The target is a phage tail assembly protein from Fretibacterium, or possibly one domain of it. Its site spans several helices and adjoining loops, mixing hydrophobic and charged side chains.

Target sequence: MQIKLSHPVVSDGTELRVLNLRRPKVRDVLLAAKIGGTDEEKEIRVLANLCEVAPDVVEELDMADYKKLQDGYRSFFEEDGRA

Starting antibody Fv: VH: QVQLKESGPGLVAPSQSLSITCTVSGFSITRYAVHWVRQPPGKGLEWLGVISYDGLPVYNSALMSRVSISKDNSKSQVFLKMKSLQTDDTAMYYCARLLITPSTNPDSKDYWGQGTSVTVSS VL: QAVVTQESALTTSPGETVTLTCRSSTGASIEGYYINWVQEKPDHLFTGLIGGTSNRLPGVPARFSGSLIGDKAALTITGAQTEDEAIYFCALSRLLSMVFGGGTKLTVL

This is the structural model for those sequences.
Amino acid sequence: MQIKLSHPVVSDGTELRVLNLRRPKVRDVLLAAKIGGTDEEKEIRVLANLCEVAPDVVEELDMADYKKLQDGYRSFFEEDGRA
Amino acid sequence: QVQLKESGPGLVAPSQSLSITCTVSGFSITRYAVHWVRQPPGKGLEWLGVISYDGLPVYNSALMSRVSISKDNSKSQVFLKMKSLQTDDTAMYYCARLLITPSTNPDSKDYWGQGTSVTVSS
Amino acid sequence: QAVVTQESALTTSPGETVTLTCRSSTGASIEGYYINWVQEKPDHLFTGLIGGTSNRLPGVPARFSGSLIGDKAALTITGAQTEDEAIYFCALSRLLSMVFGGGTKLTVL
Repeated sequence: MQIKLSHPVVSDGTELRVLNLRRPKVRDVLLAAKIGGTDEEKEIRVLANLCEVAPDVVEELDMADYKKLQDGYRSFFEEDGRA
Repeated sequence: QVQLKESGPGLVAPSQSLSITCTVSGFSITRYAVHWVRQPPGKGLEWLGVISYDGLPVYNSALMSRVSISKDNSKSQVFLKMKSLQTDDTAMYYCARLLITPSTNPDSKDYWGQGTSVTVSS
Repeated sequence: QAVVTQESALTTSPGETVTLTCRSSTGASIEGYYINWVQEKPDHLFTGLIGGTSNRLPGVPARFSGSLIGDKAALTITGAQTEDEAIYFCALSRLLSMVFGGGTKLTVL
């Protein structure tokens, strides 16, 4: 799933305008269960893994763009919109 | 009509395991996630976990060592299993289809099962 | 584990406007949460009212509305009815968790 950023972020000197969010696997959920910290910190780590970026990239997102990642994740989980 | 119906053992001895089956009709569990929620007598609601439409389970972290959620798509059934029950696991147990994110689908609303009573007692 | 706090009880009268609130114990902004409101009536009759913070679910009376007020989620009943006497739960969800509040018992006299 392609997520277009309204507010691009810089990662390792490269400006990122798009993040590619992949479907979660069982291992992604199991890794989250093993991560200490708050629900927010676990969520950031999961989303970073699904986008294949460092956690600090997700931490630097505008909240409107972060919301797009949250909604993208839920579209793989709650309801199959693919008719 | 959309319906969810829980079926469980009613009475369980302490330290034993619990199995509850949620039988679904009127929608496909290959299209919607199903949640498990319990309510101890005279108390509030506690989320136990969810299974995604693709079969990915997520558990309440406080209970995840004891809880397992699975499903059988061909039977339209979702399963809750809990180990090492104690008297404070006495509750009404529900399966539910919950709308967490906004949707434009006119059938996108919450559906709760009737619940099944589980008592943990010697 | 996050704790979700609600008023334990509120009393109102028919025709009055009442606001129920819901917050995380961490004191953090609730902007990153998905928020649901559920009504419980006897015997264990659960009805979803609000999903996605402010979206009234199909068939829910227009007097129910969901919103954010400061660091809290709010359920407002505009023109309360005697049949609105019930227990109201909020649920705060992130991608890996869902936590219910303790519930607010609403009395309509």

Antibody residues are marked VH or VL and numbered sequentially along each chain; unmarked residues belong to the target. Each step edits the parent, the best design so far. All structures and binding effects are computed rather than measured, and may be mistaken.

## Step 1: A serine hydroxyl

What does VH S52A do?

Prediction: It is disfavored by the calculation. VH Ser52, in CDR-H2, rests against the target's Phe77, and with alanine the model finds no reliable pose. The hydroxyl may help shape the loop, though the contacts do not show this. Serine stays.

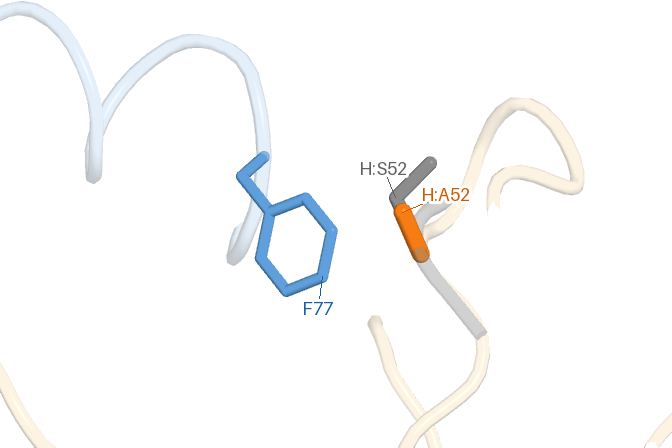
VH S52A beside Phe77, with the old side chain gray, the new one orange and the target blue. Dashes in these pictures mark polar contacts in a single prediction; the text goes by what most predictions agree on, which may be fewer bonds.

## Step 2: Aliphatic side chains

How does VH L99V + VL G32L + VL Y34V fare?

Prediction: The variant is more likely to bind, by the model, and becomes the parent. In CDR-L1, VL Leu32 keeps glycine's backbone hydrogen bond to Gln70 and adds packing against Met63 and Tyr66. VL Val34 still touches Arg74 but gives up tyrosine's hydrogen bonds to Gln70 and Asp71. VH position 99, in CDR-H3, loses a marginal contact with Glu78.

The new hydrophobic packing plausibly outweighs these losses and others at Arg74 and Glu40, but no edit is isolated here.

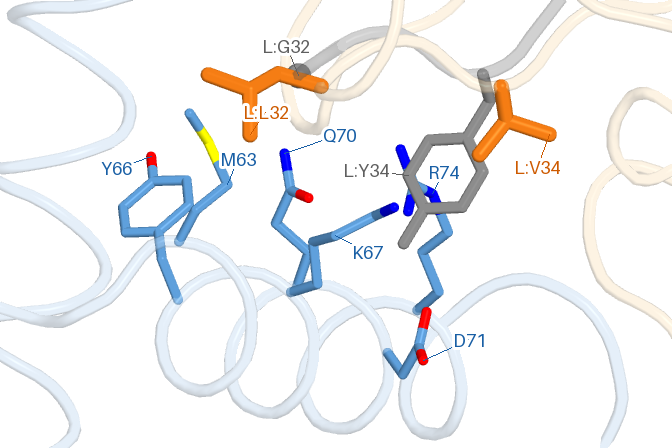
VL G32L and VL Y34V with target Met63, Tyr66, Gln70, Asp71 and Arg74.

## Step 3: A ring in CDR-L3

What follows from VL L95F?

Prediction: The calculation strongly disfavors it. VL Leu95 nestles among Glu43, Leu47, Gln70, Tyr73 and Arg74, its backbone hydrogen-bonded to Glu43. Phenylalanine leaves the complex without a convincing arrangement, probably because its rigid ring is too bulky for this pocket. Leucine is kept.

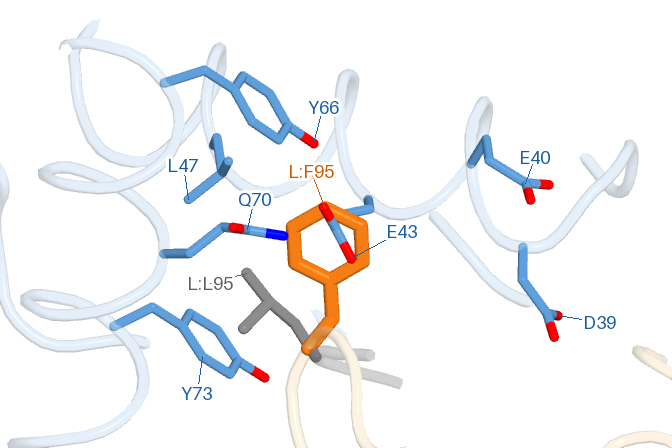
VL L95F laid onto the parent's pose, near target Glu43, Leu47, Gln70 and Tyr73.

## Step 4: Aspartate and glycine

What about VH S108D + VL L95G?

Prediction: This pair is much less likely to bind, by the model, and is dropped. No dependable pose emerges. VH Ser108, in CDR-H3, has no lasting target contact, so suspicion falls on the glycine, which would empty the pocket VL Leu95 fills and loosen the loop. The aspartate could also contribute.

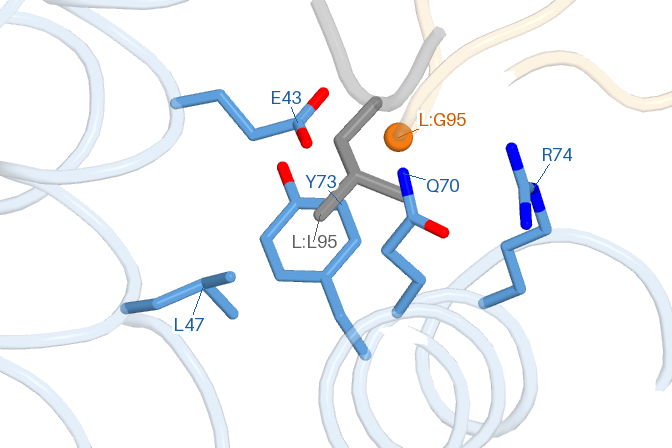
VL L95G on the parent's pose, among target Glu43, Leu47, Gln70, Tyr73 and Arg74.

## Step 5: Two peripheral positions

How does VH T101Y + VL E31G compare with the parent?

Prediction: It is heavily disfavored by the calculation, and the parent stands. VH Thr101, in CDR-H3, only grazes Arg74 and Glu78, as VL Glu31, in CDR-L1, does Lys67. Yet the variant cannot be placed with confidence. Such faint contacts do not explain the result; crowding or altered loop shape might.

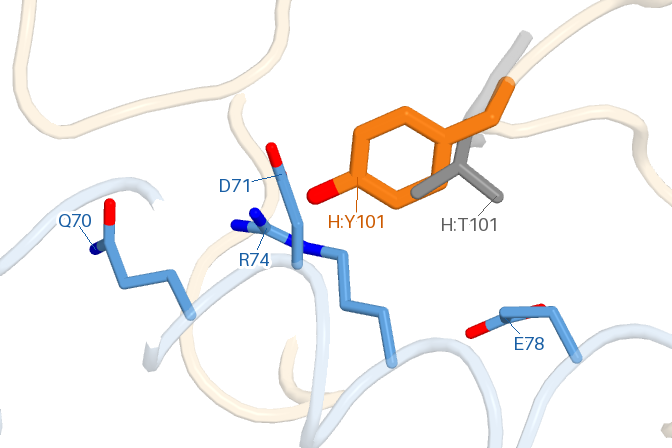
VH T101Y overlaid on the parent's pose, near target Arg74 and Glu78.

## Step 6: Exchanging polarity

What is the effect of VH L56E + VH T101I?

Prediction: By the model, binding becomes far less likely, so neither edit is kept. VH Leu56, in CDR-H2, covers Pro24, Val26, Val29 and Phe77, whereas the variant has no trustworthy pose. Burying a carboxylate on that nonpolar patch should be costly, although replacing VH Thr101 may matter too.

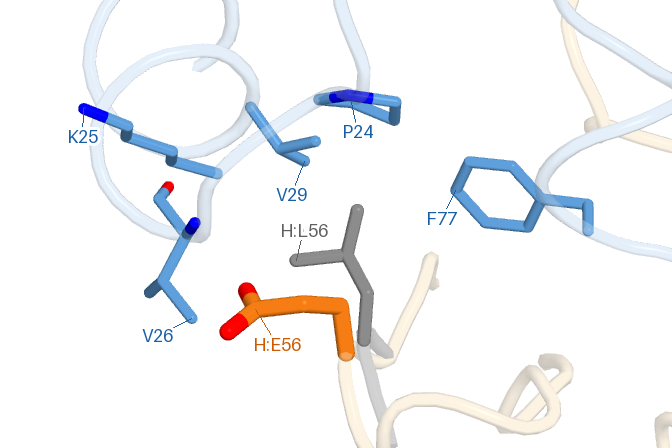
VH L56E on the parent's pose, facing target Pro24, Val26, Val29 and Phe77.

## Step 7: A serine in CDR-L1

What does VL S29A change?

Prediction: The edit is favored by the calculation and carried forward. Neither residue contacts the target steadily, and elsewhere VH Tyr32 loses its hydrogen bond to Glu79. The contacts leave the gain unexplained; an effect on loop conformation is one possibility.

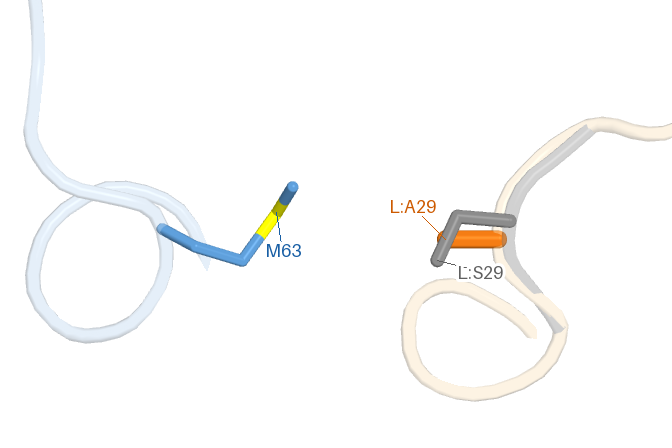
VL S29A shown with target Met63.

## Step 8: CDR-H1 and a leucine isomer

How does VH R31F + VH Y32I + VL L95I do?

Prediction: It is less likely to bind, by the model, and is set aside. VL Ile95 reproduces leucine's contacts, and VH Ile32 still leans on Glu79. VH Phe31, however, loses arginine's hydrogen bonds to Asp80 and merely brushes Glu79 and Arg82, while VH Ala33 and VH His35 let go of Glu78. Despite gains elsewhere, this looser hold on the acidic tail is the likeliest cause.

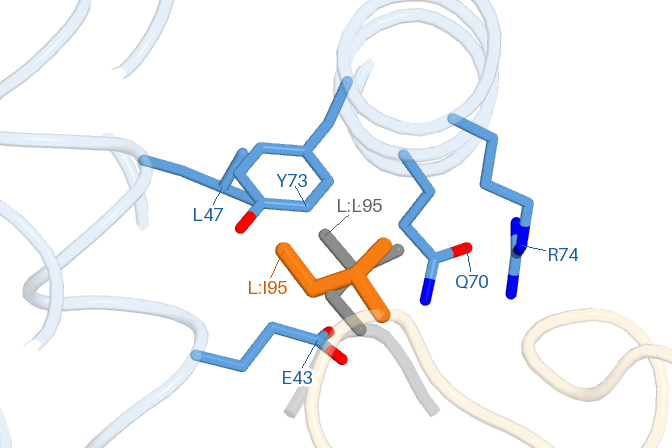
VL L95I among target Glu43, Leu47, Gln70, Tyr73 and Arg74.

## Step 9: Larger aromatics

What happens with VH Y32W + VL L95F?

Prediction: The pair is sharply disfavored by the calculation and discarded. In the parent, VH Tyr32 lies against Glu79 and VL Leu95 fills its pocket; the variant settles into no clear pose. Phenylalanine alone does the same in step 3, so little can be concluded about tryptophan.

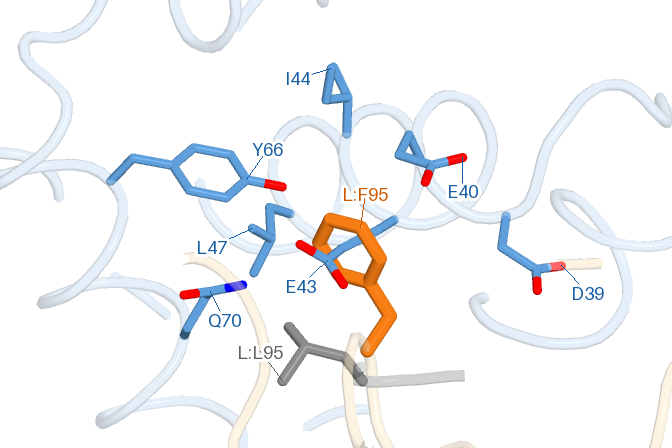
VL L95F superimposed on the parent's pose, near target Glu43, Ile44, Leu47 and Tyr66.

## Step 10: A positive charge

How does the model treat VH S103R?

Prediction: It rates the variant less likely to bind, and serine remains. VH Ser103, in CDR-H3, hardly reaches Glu79, while arginine packs against it and forms a salt bridge. Other hydrogen bonds to Glu78 and Glu79 appear, but the one from VH His35 to Glu78 disappears. The contacts do not readily explain the outcome; desolvating and immobilizing arginine may cost more than the bridge returns.

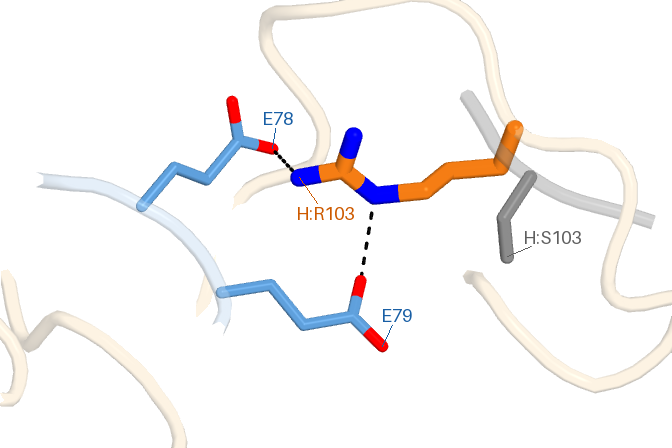
VH S103R beside target Glu78 and Glu79.

## Step 11: Two VH tyrosines

What comes of VH Y32E + VH Y53L?

Prediction: The calculation disfavors it by a wide margin, and both tyrosines stay. VH Tyr53, in CDR-H2, lies along Ser75 through Asp80 and hydrogen-bonds to the target's backbone; leucine retains only packing with Phe77 and Glu78. VH Glu32 trades packing on Glu79 for a like charge beside it. CDR-H1 also loses its backbone bonds to Glu78 and Asp80. Repulsion and reduced coverage probably both contribute.

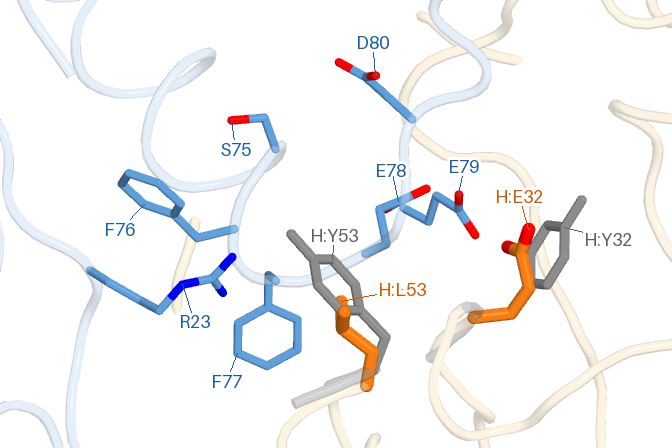
VH Y53L and VH Y32E with target Arg23 and Ser75 through Asp80.

## Step 12: Across CDR-H1 and CDR-H2

Where does VH Y32R + VH D54S + VH L56F lead?

Prediction: Binding is less likely, by the model, so the parent is retained. VH Arg32 makes no stable contact, despite the opposite charge of Glu79, which tyrosine touches. VH Ser54 forfeits aspartate's salt bridge to Arg23, and VH Phe56 keeps Val26 and Val29 but loses Pro24 and Phe77. The pose shifts and the backbone bonds from CDR-H1 break. Any of the edits could be responsible.

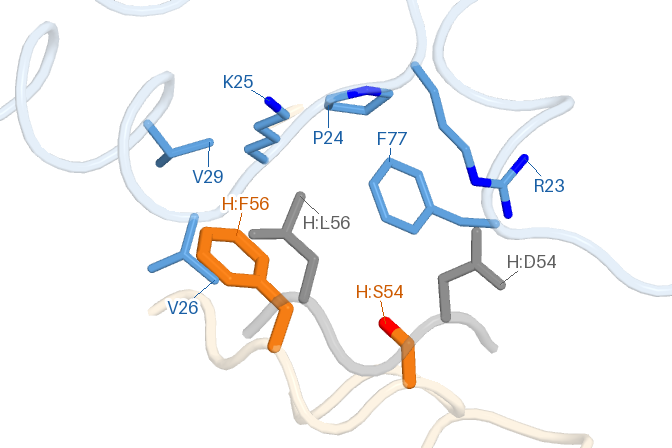
VH L56F and VH D54S near target Arg23, Pro24, Val26, Val29 and Phe77.

## Step 13: Tyrosine to threonine

What results from VL Y33T?

Prediction: It is strongly disfavored by the calculation and not adopted. VL Tyr33 only skims Glu40 in the parent, yet threonine yields no credible pose. That contact seems too slight to account for this, so the ring may instead support CDR-L1 or a neighboring loop.

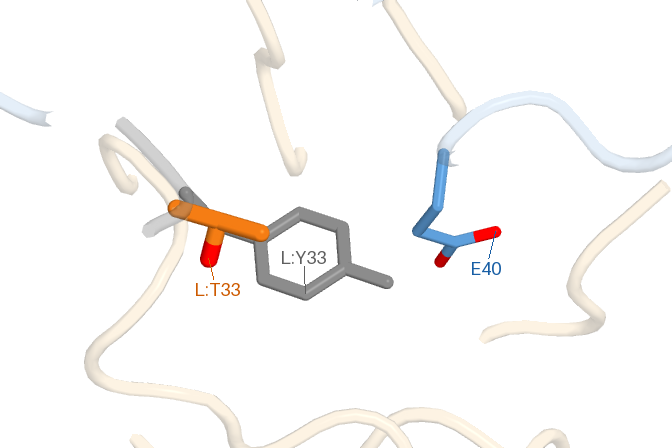
VL Y33T placed on the parent's pose, beside target Glu40.

## Step 14: Leucine to glutamine

How does VL L32Q fare?

Prediction: The model finds it far less likely to bind, and leucine stays. VL Leu32 sits against Met63 and Tyr66 with a backbone bond to Gln70; with glutamine, the docking becomes uncertain. A polar amide probably suits this hydrophobic surface poorly, which supports a role for the leucine in step 2.

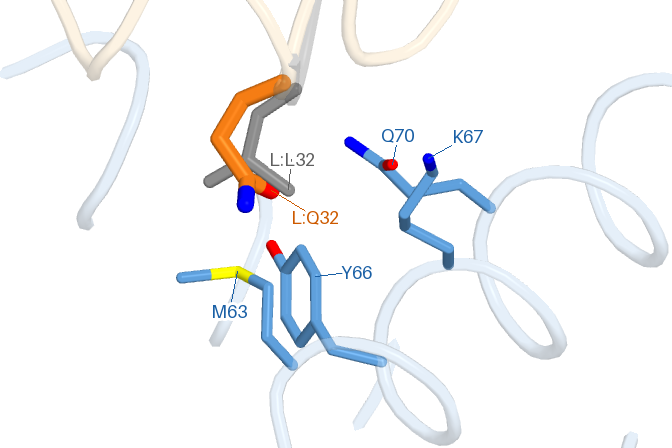
VL L32Q on the parent's pose, with target Met63, Tyr66, Lys67 and Gln70.

## Step 15: Isoleucine and glycine

What does VH L56I + VL R94G do?

Prediction: The pair is favored by the calculation, and both edits are kept. VH Ile56 still covers Val26, Val29 and Phe77, exchanging Pro24 for Lys25. In CDR-L3, VL Gly94 gives up arginine's salt bridges to Glu40 and Glu43, while neighboring VL Ser93 gains a backbone hydrogen bond to Arg74. VH Val50 loses contact with Phe77, and VL Leu96 with Val46. Glycine may let the loop settle, or isoleucine may fit better; their effects cannot be separated.

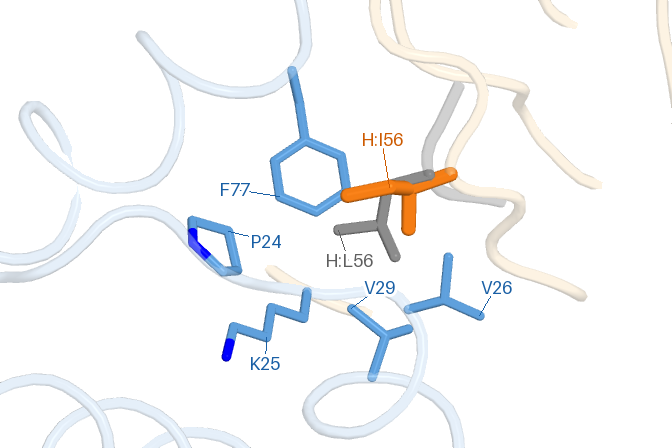
VH L56I against target Pro24, Lys25, Val26, Val29 and Phe77.

## What the target wants

The best design carries VH L56I + VH L99V + VL S29A + VL G32L + VL Y34V + VL R94G. By the model, it is far more likely to bind than the start, and its predicted interface is confident.

Final sequence: VH: QVQLKESGPGLVAPSQSLSITCTVSGFSITRYAVHWVRQPPGKGLEWLGVISYDGIPVYNSALMSRVSISKDNSKSQVFLKMKSLQTDDTAMYYCARLVITPSTNPDSKDYWGQGTSVTVSS VL: QAVVTQESALTTSPGETVTLTCRSSTGAAIELYVINWVQEKPDHLFTGLIGGTSNRLPGVPARFSGSLIGDKAALTITGAQTEDEAIYFCALSGLLSMVFGGGTKLTVL

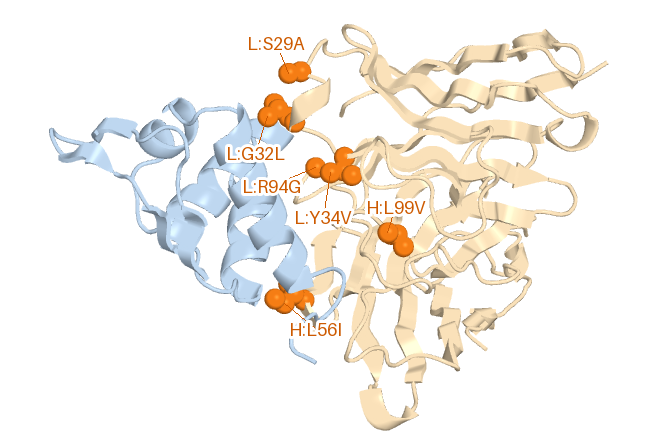
The final complex, with the target pale blue, the binder pale orange and side chains that differ from the start as orange spheres.

The predictions favor medium-sized aliphatic residues at three places: VL Leu95 in the pocket by Leu47 and Tyr73, VL Leu32 against Met63 and Tyr66, and isoleucine or leucine at VH position 56 over Val26, Val29 and Phe77. Along the target's tail, the favored designs keep VH Tyr53, VH Ser52 and VH Tyr32, with backbone hydrogen bonds from CDR-H1 to Glu78 and Asp80. They also keep the salt bridge from VH Asp54 to Arg23, and VL Tyr33 despite its sparse contacts.

The calculations argue against phenylalanine at VL position 95 and glutamine at VL position 32. Less certainly, since the edits come in combinations, they argue against emptying the pocket or placing an acid on the Val26 patch or beside Glu79. Salt bridges alone are a poor guide here: predicted binding appears to depend more on well-fitted hydrophobic side chains and intact backbone pairing.